The target was a type II toxin-antitoxin system RelE/ParE family toxin.

Target sequence: MSPKRGDRVTVPPPDDEWDVRFGTSEAVRGWEELCRLALSNTRRCLEALRSEPRSRSNHERQHRLRGDLATHQHNGRNLEQWEYEVTSGGRVRYVINDDDRTIWIVYASPRHPKDTDR

Starting minibinder sequence: MLSDYQKFRLEKIISRIKKNPDPQDDINEFIKALKEIKAGKGAEYEGSEDDKLQFEEFKKRLKQ

The two are predicted to dock like this:
């Protein structure tokens, strides 16, 4: 689709960039709260998901979840689940779909999630 | 006096401040953590299972 007058100026994404999408309505609301509370860190989260969703060098913020949380069902598929630590309590959980190179944000909150709150 | 968990939180935030090129959000969180400590809060572990593993490794380093 060619750009039109009034559109936000963009460039094509790099070939290796992941497509990041919201997987739940709750994630949308939590993401918006994170943007209000920690915009710079939340922006860095998005960039990390776009370029390095399986980062092996960002251990302070990104890690694969374990145990019962190691996978999450998304559209009938069990996909590997990761967590990005935006702040001490703020979390973004996402699943990785290699088939279409898409990252689905399935949880976002400024408050630390409880394991039983799934 | 700081609990082991409060030390863990502060050290982690400090590490993030050092590595973040735009650290204002992490600095604000550091300030918030200090206010919580002054108010007598935050001494007990509150976190995910993965954070708990990181906390246990931190406690081992305190013994060294």
């Amino acid at each position: 689709m060619s750009p039109k007058r009034g559109d936000r100026v963009t460039v094509p994404p790099p070939d290796d960039e992941w497509d990041v999408r919201f997987g739940t309505s709750e994630a949308v609301r939590g993401w918006e709260e994170l943007c209000r509370l920690a915009l710079s860190n939340t922006r860095r989260c998005l960039e990390a998901l776009r370029s390095e969703p399986r980062s092996r060098s960002n251990h302070e913020r990104q890690h694969r979840l374990r145990g019962d949380l190691a996978t999450h069902q998304h559209n009938g598929r069990n996909l590997e689940q990761w967590e990005y630590e935006v702040t001490s309590g703020g979390r973004v959980r996402y699943v990785i779909n290699d088939d279409d190179r898409t990252i689905w944000i399935v949880y976002a909150s400024p408050r630390h999630p409880k394991d039983t709150d799934r | 006096m700081l609990s082991d968990y409060q030390k863990f939180r502060l050290e982690k935030i400090i590490s993030r401040i050092k590595k973040n090129p735009d650290p204002q959000d992490d600095i604000n969180e550091f300030i918030k953590a200090l206010k919580e400590i002054k108010a007598g809060k935050g001494a007990e572990y509150e976190g995910s299972e993965d954070d708990k593993l990181q906390f246990e490794e931190f406690k081992k380093r305190l013994k060294q």

All structures and binding outcomes here are predictions drawn from modeled interfaces, and none was measured.

## Step 1: E29D

Predicted binding improved with E to D at position 29. In the binder's second helix, the glutamate had rested against target T87 and S88, hydrogen bonding to both the backbone and side chain of S88. Aspartate gave up T87 but kept the S88 interactions, and binder I13 now reached S88 too. The shorter acid may have let the binder settle closer to this loop. The variant became the parent sequence.

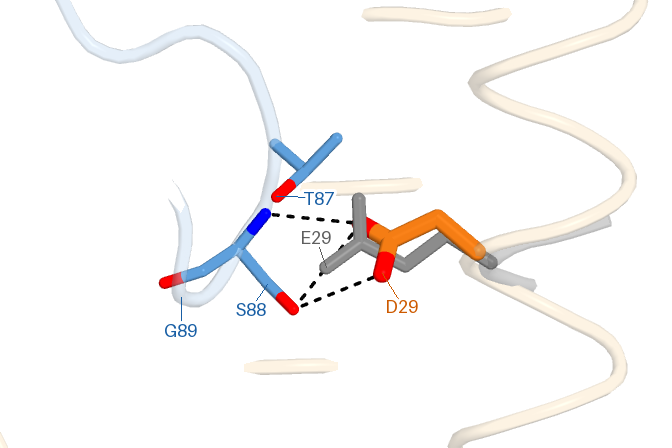
E to D at position 29 beside target T87, S88 and G89, with the old side chain gray, the new one orange and target residues blue. In every panel, a dashed line is a polar contact in that particular model; some don't hold up in repeat predictions, and the text doesn't count them.

## Step 2: D51T

The variant with D to T at position 51 was expected to bind on par with the parent sequence, which was retained. This third-helix aspartate had formed a salt bridge with target R91 while lying near the target acids E83 and E85. Threonine made no lasting contact, so an attraction and a repulsion may have vanished together.

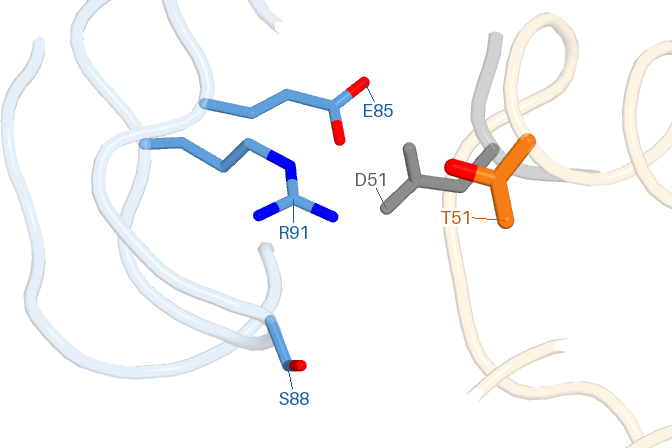
D to T at position 51, with target E85, S88 and R91.

## Step 3: R16W

The binder was changed from R to W at position 16, and the predicted outcome was a large improvement. From the first helix, arginine had paired with target E85 and hydrogen bonded to the backbones of E60 and T87, but its charge lay close to target R61. Tryptophan preserved the bond to E60 and lay against R61, E85, T87 and S88. Binder R9 also gained a hold on target S88, and binder N20 a hydrogen bond to target R44.

A broad, neutral ring probably suited this site of mixed charges because it covered more surface and removed a repulsion, at the price of a salt bridge. The substitution joined D29 in the parent sequence.

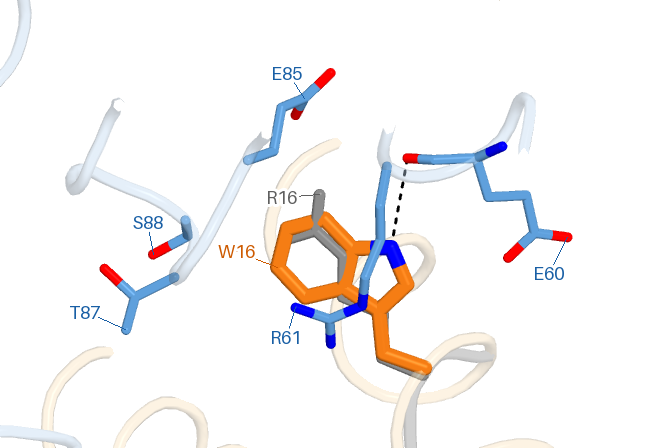
R to W at position 16 among target E60, R61, E85, T87 and S88.

## Step 4: D50E

Binding was modeled for D to E at position 50, which neither helped nor hurt. The longer third-helix acid still touched target H63 and L65, but lost the hydrogen bond to H63, the salt bridge to R66 and the unfavorable proximity to E83. Binder Q54 took up a bond to H63, perhaps in compensation. Aspartate stayed.

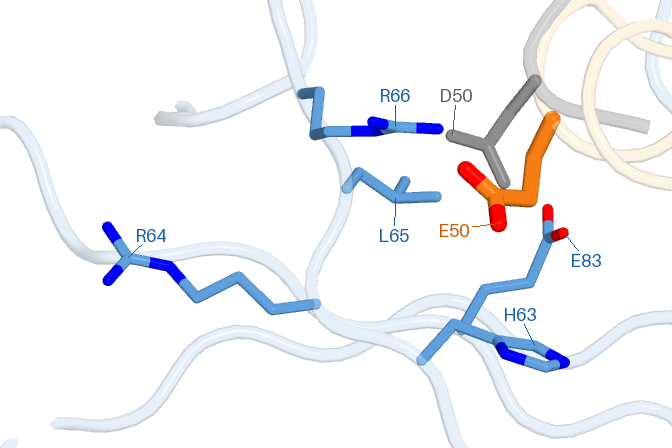
D to E at position 50, with target H63, L65, R66 and E83.

## Step 5: R61K

The binder with R to K at position 61 matched the parent sequence in predicted binding and was set aside. The binder's own R61 sat in the third helix, where neither it nor lysine engaged the target consistently.

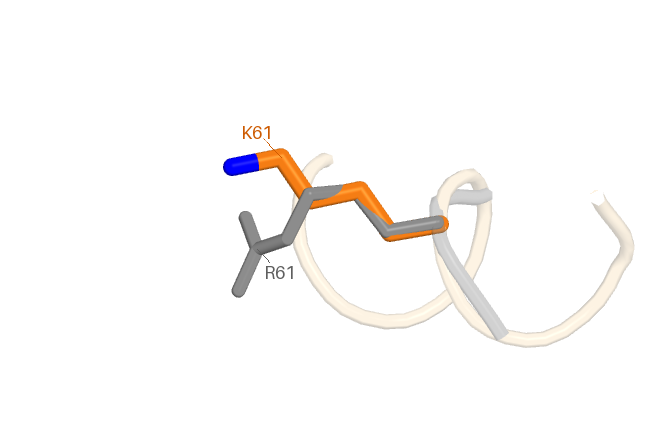
R to K at binder position 61, with no target residue near enough to draw.

## Step 6: D22N

With D to N at position 22, computed affinity stayed level. Both residues hydrogen bonded to target S40 from the loop after the first helix, suggesting that this contact needed a polar group but no charge. Binder N20 lost its bond to target R44 without evident cost. The parent sequence was unchanged.

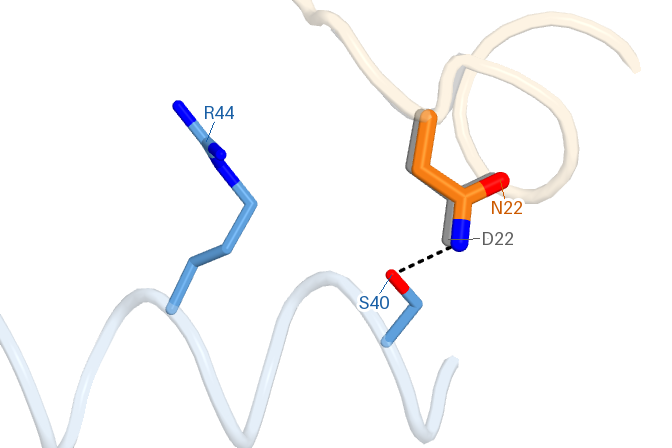
D to N at position 22 near target S40 and R44.

## Step 7: R9I

Predicted binding with R to I at position 9 worsened sharply. The first-helix arginine had leaned on target S88 and hydrogen bonded to it. With isoleucine, the binder could not be placed reliably on the target, leaving no new contacts to explain the decline. Arginine was kept.

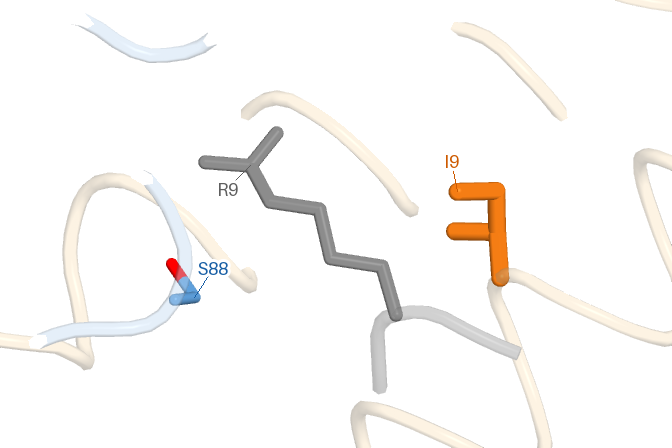
R to I at position 9 beside target S88.

## Step 8: D29N

The variant with D to N at position 29 was expected to bind more weakly than the parent sequence and was dropped. Asparagine retained the hydrogen bonds to target S88 but no longer fitted against T87 and S88. Binder R9 also let go of S88, and binder L53 of target R66. Since the amide is close to aspartate in size, the charge may have mattered, possibly by holding R9 in place.

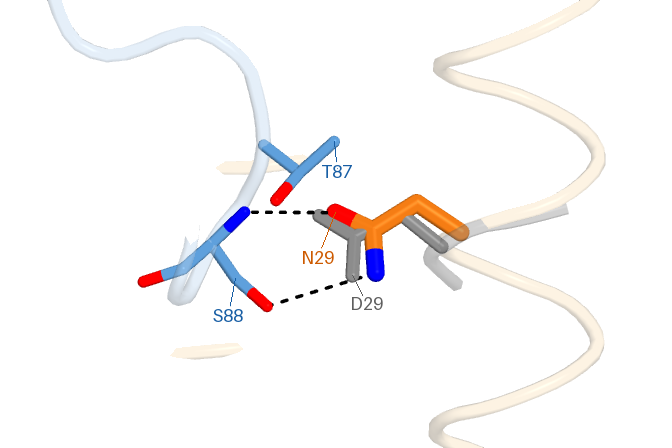
D to N at position 29, with target T87 and S88.

## Step 9: E49D

The binder received E to D at position 49, and the predicted outcome was no change. At the start of the third helix, glutamate had lacked a stable target partner. Aspartate bonded through its backbone to target D115 but brought like charges together, and binder D50 lost its salt bridge to target R66. These effects may have offset one another, and the substitution was not adopted.

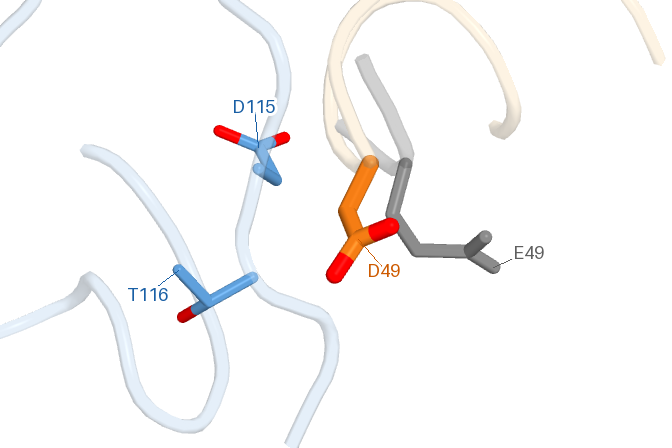
E to D at position 49 near target D115 and T116.

## Step 10: D29H

Binding was modeled for D to H at position 29, which hurt it severely. Aspartate had fitted against target T87 and S88 and bonded to the serine, whereas histidine yielded no trustworthy bound arrangement. A bulkier, largely neutral ring plausibly suited neither the space nor the chemistry, in keeping with the milder disadvantages of glutamate and asparagine. D29 remained.

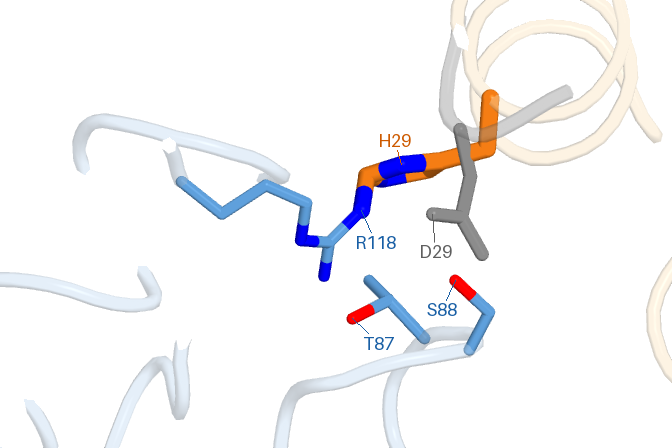
D to H at position 29, with target T87, S88 and R118.

## Step 11: S48D

The binder with S to D at position 48 was predicted to equal the parent sequence. In the loop before the third helix, serine had only grazed target R93 and D115. Aspartate formed a salt bridge with R93, a main-chain hydrogen bond with P113 and contacts with K114 and D115. Its approach to the target acid E83 may have cancelled these gains, and serine stayed.

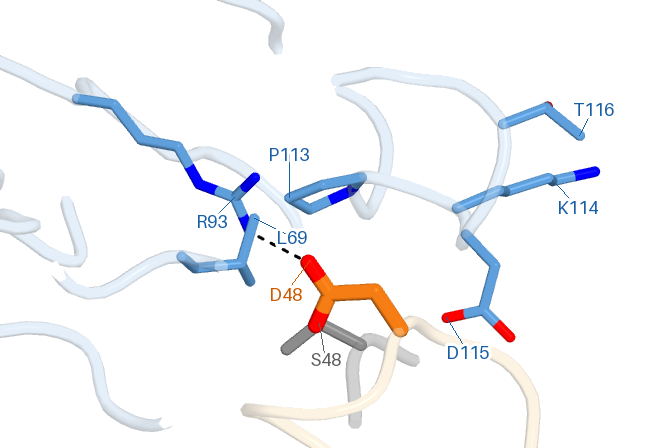
S to D at position 48 among target R93, P113, K114 and D115.

## Step 12: R9T

With R to T at position 9, computed affinity was about that of the parent sequence, which was kept. Threonine merely brushed target S88, where arginine had hydrogen bonded. Binder S48 gained a backbone bond to target P113, while binder D50 lost its pairing with target R66. Arginine thus appeared dispensable, and its loss alone could not account for the isoleucine result. Threonine and isoleucine both branch near the backbone, so polarity may have been the difference.

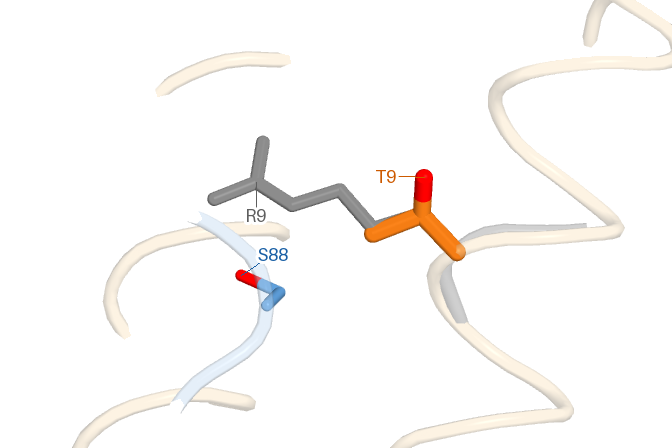
R to T at position 9 beside target S88.

## Step 13: W16F

Predicted binding held with W to F at position 16. Phenylalanine lay against target E60, R61 and T87, without tryptophan's backbone hydrogen bond or its reach to E85 and S88. Binder R9 also ceased to rest on S88. A neutral aromatic face against R61 and T87 therefore seemed to supply most of the benefit. Tryptophan remained in the parent sequence.

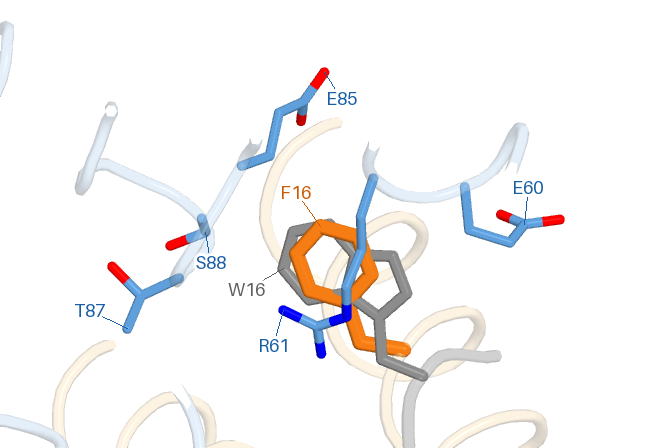
W to F at position 16 among target E60, R61, E85, T87 and S88.

## Step 14: D25T

The variant with D to T at position 25 was expected to bind less well than the parent sequence. From the second helix, aspartate had nestled against target A38, S40 and N41 and hydrogen bonded to the backbone of L39, S40 and N41, much as a carboxylate caps the start of a helix. Threonine only skimmed A38, N41 and T87, and binder R9 lost its hold on target S88. The missing cap was the likely cause, and aspartate was retained.

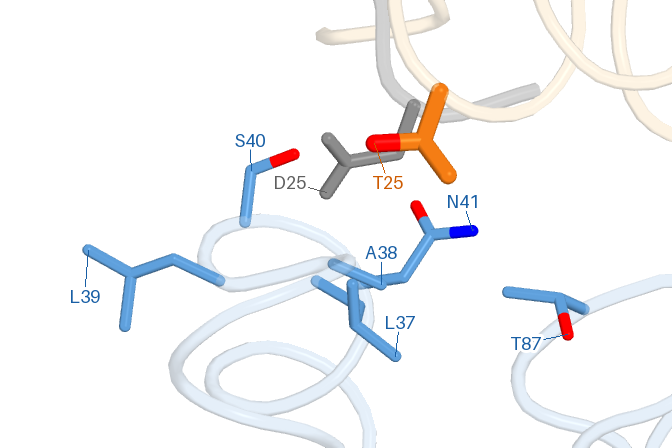
D to T at position 25, with target A38, L39, S40, N41 and T87.

## Step 15: E57D

The next substitution was E to D at position 57, and the predicted outcome was unchanged binding. Neither acid made a persistent target contact from this third-helix site. Binder D50 lost its salt bridge to target R66, again without apparent penalty. Glutamate stayed.

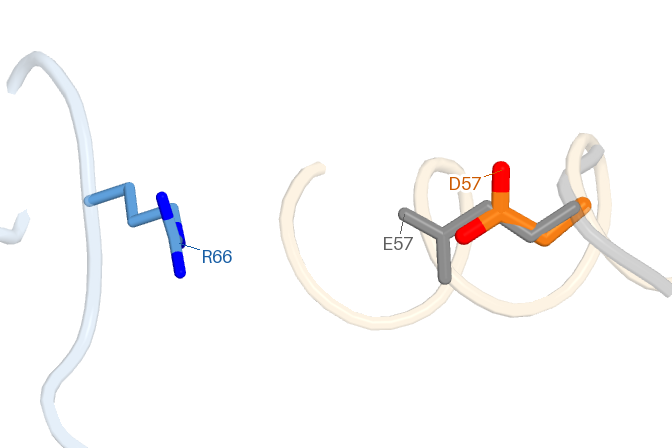
E to D at position 57 near target R66.

## Step 16: D51E

Binding was computed for D to E at position 51, which brought neither gain nor loss. Glutamate kept the salt bridge to target R91, avoided E83 and E85, and touched and hydrogen bonded to H112. Binder D50 also bonded to the backbone of target R66. These seemingly favorable contacts did not explain the level result, and the parent sequence stood.

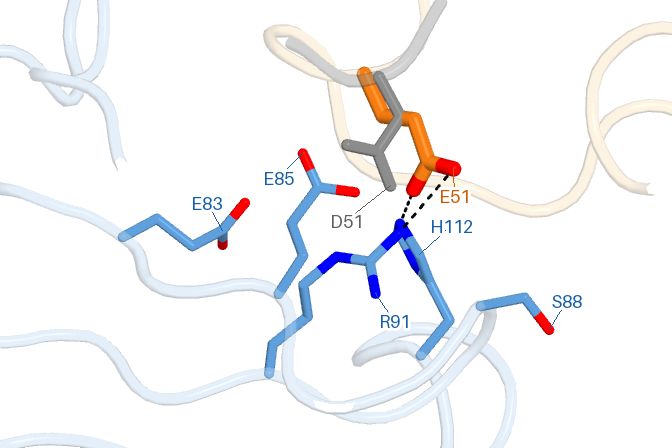
D to E at position 51, with target E83, E85, R91 and H112.

## Step 17: E46D

The binder with E to D at position 46 matched the parent sequence in modeled binding and was not taken forward. This loop residue moved its backbone hydrogen bond from target H112 to K114 and added a salt bridge there. Binder S48 gained a backbone bond to target P113, but binder D50 lost its pairing with target R66, in what was apparently an even trade.

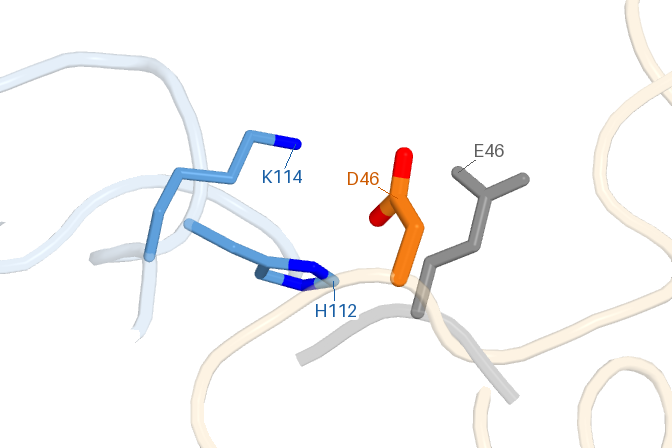
E to D at position 46 beside target H112 and K114.

## Step 18: Y45F

With Y to F at position 45, predicted affinity increased over the parent sequence. Neither ring made a sustained target contact from this loop. Elsewhere, binder E57 gained a salt bridge to target R66, and binder E46 lost its backbone bond to target H112. Removing the hydroxyl may have shifted the loop and third helix, although the contacts established no cause. The substitution entered the parent sequence.

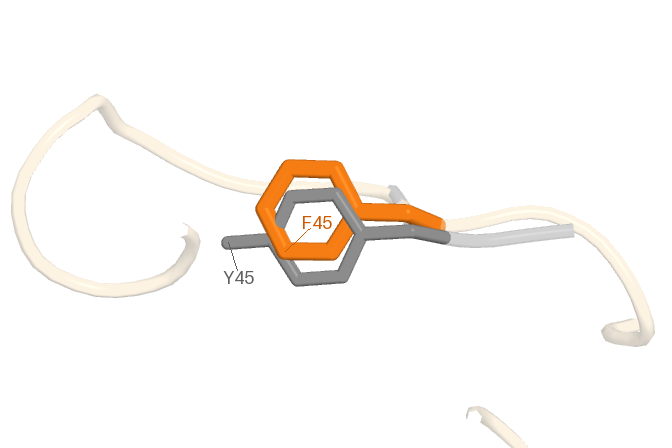
Y to F at position 45, with no target residue close enough to show.

## Step 19: D51W

Predicted binding held steady with D to W at position 51. The ring rested on target E85 and H112, replacing both the attraction to R91 and the repulsion from E83. Binder K12 and S48 gained hydrogen bonds to target E60 and H112, respectively, while binder D50 lost its bond to target H63 and binder L53 left target R66. As with threonine and glutamate, the position seemed tolerant, and aspartate stayed.

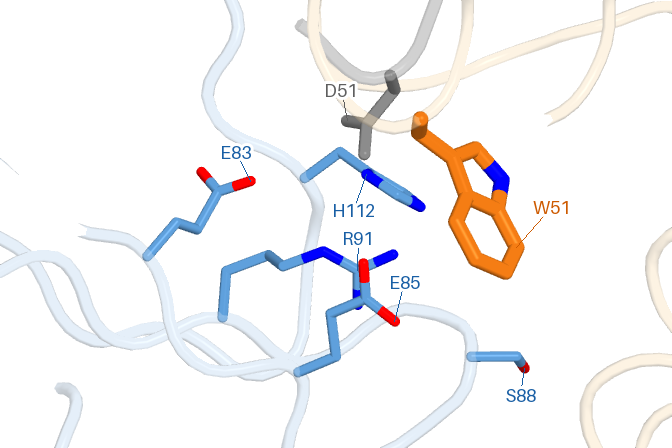
D to W at position 51, with target E83, E85, R91 and H112.

## The resulting design

The best design carried E to D at position 29, R to W at position 16 and Y to F at position 45. It was predicted to bind far better than the starting sequence, through a confidently modeled interface.

Final sequence: MLSDYQKFRLEKIISWIKKNPDPQDDINDFIKALKEIKAGKGAEFEGSEDDKLQFEEFKKRLKQ

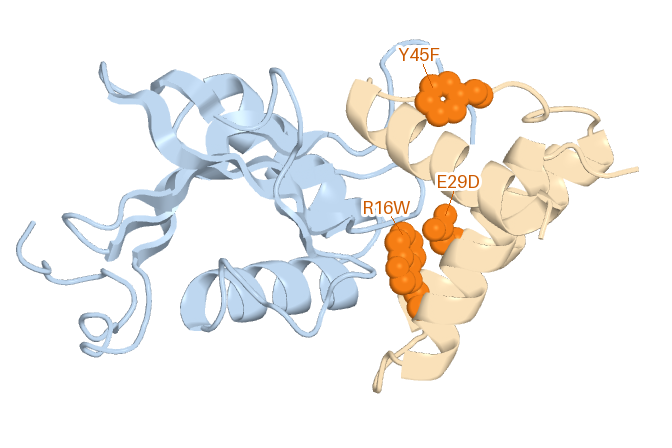
The whole final complex, with the target pale blue, the binder pale orange and side chains that differ from the start as orange spheres.

The predictions favored an interface built around binder positions 16, 25 and 29. Position 16 did best with an aromatic ring, tryptophan or phenylalanine, against target R61 and T87. Aspartate was preferred at position 25, facing the target backbone from L39 to N41, and at position 29, where both its short reach and its charge seemed to suit target S88. Phenylalanine was favored over tyrosine at position 45, probably indirectly. Around this core, binder K12, K19 and D26 formed salt bridges with target E85, E60 and R61, respectively, though no substitution tested their worth.

The predictions disfavored arginine at position 16, threonine at 25, longer or neutral residues at 29, and isoleucine at 9, where polar arginine and threonine both served. Binder positions 22, 46, 48 to 51, 57 and 61 tolerated the substitutions tried, and extra contacts among them brought no predicted gain. In these models, the target chiefly rewarded an aromatic face and short, well-placed acids.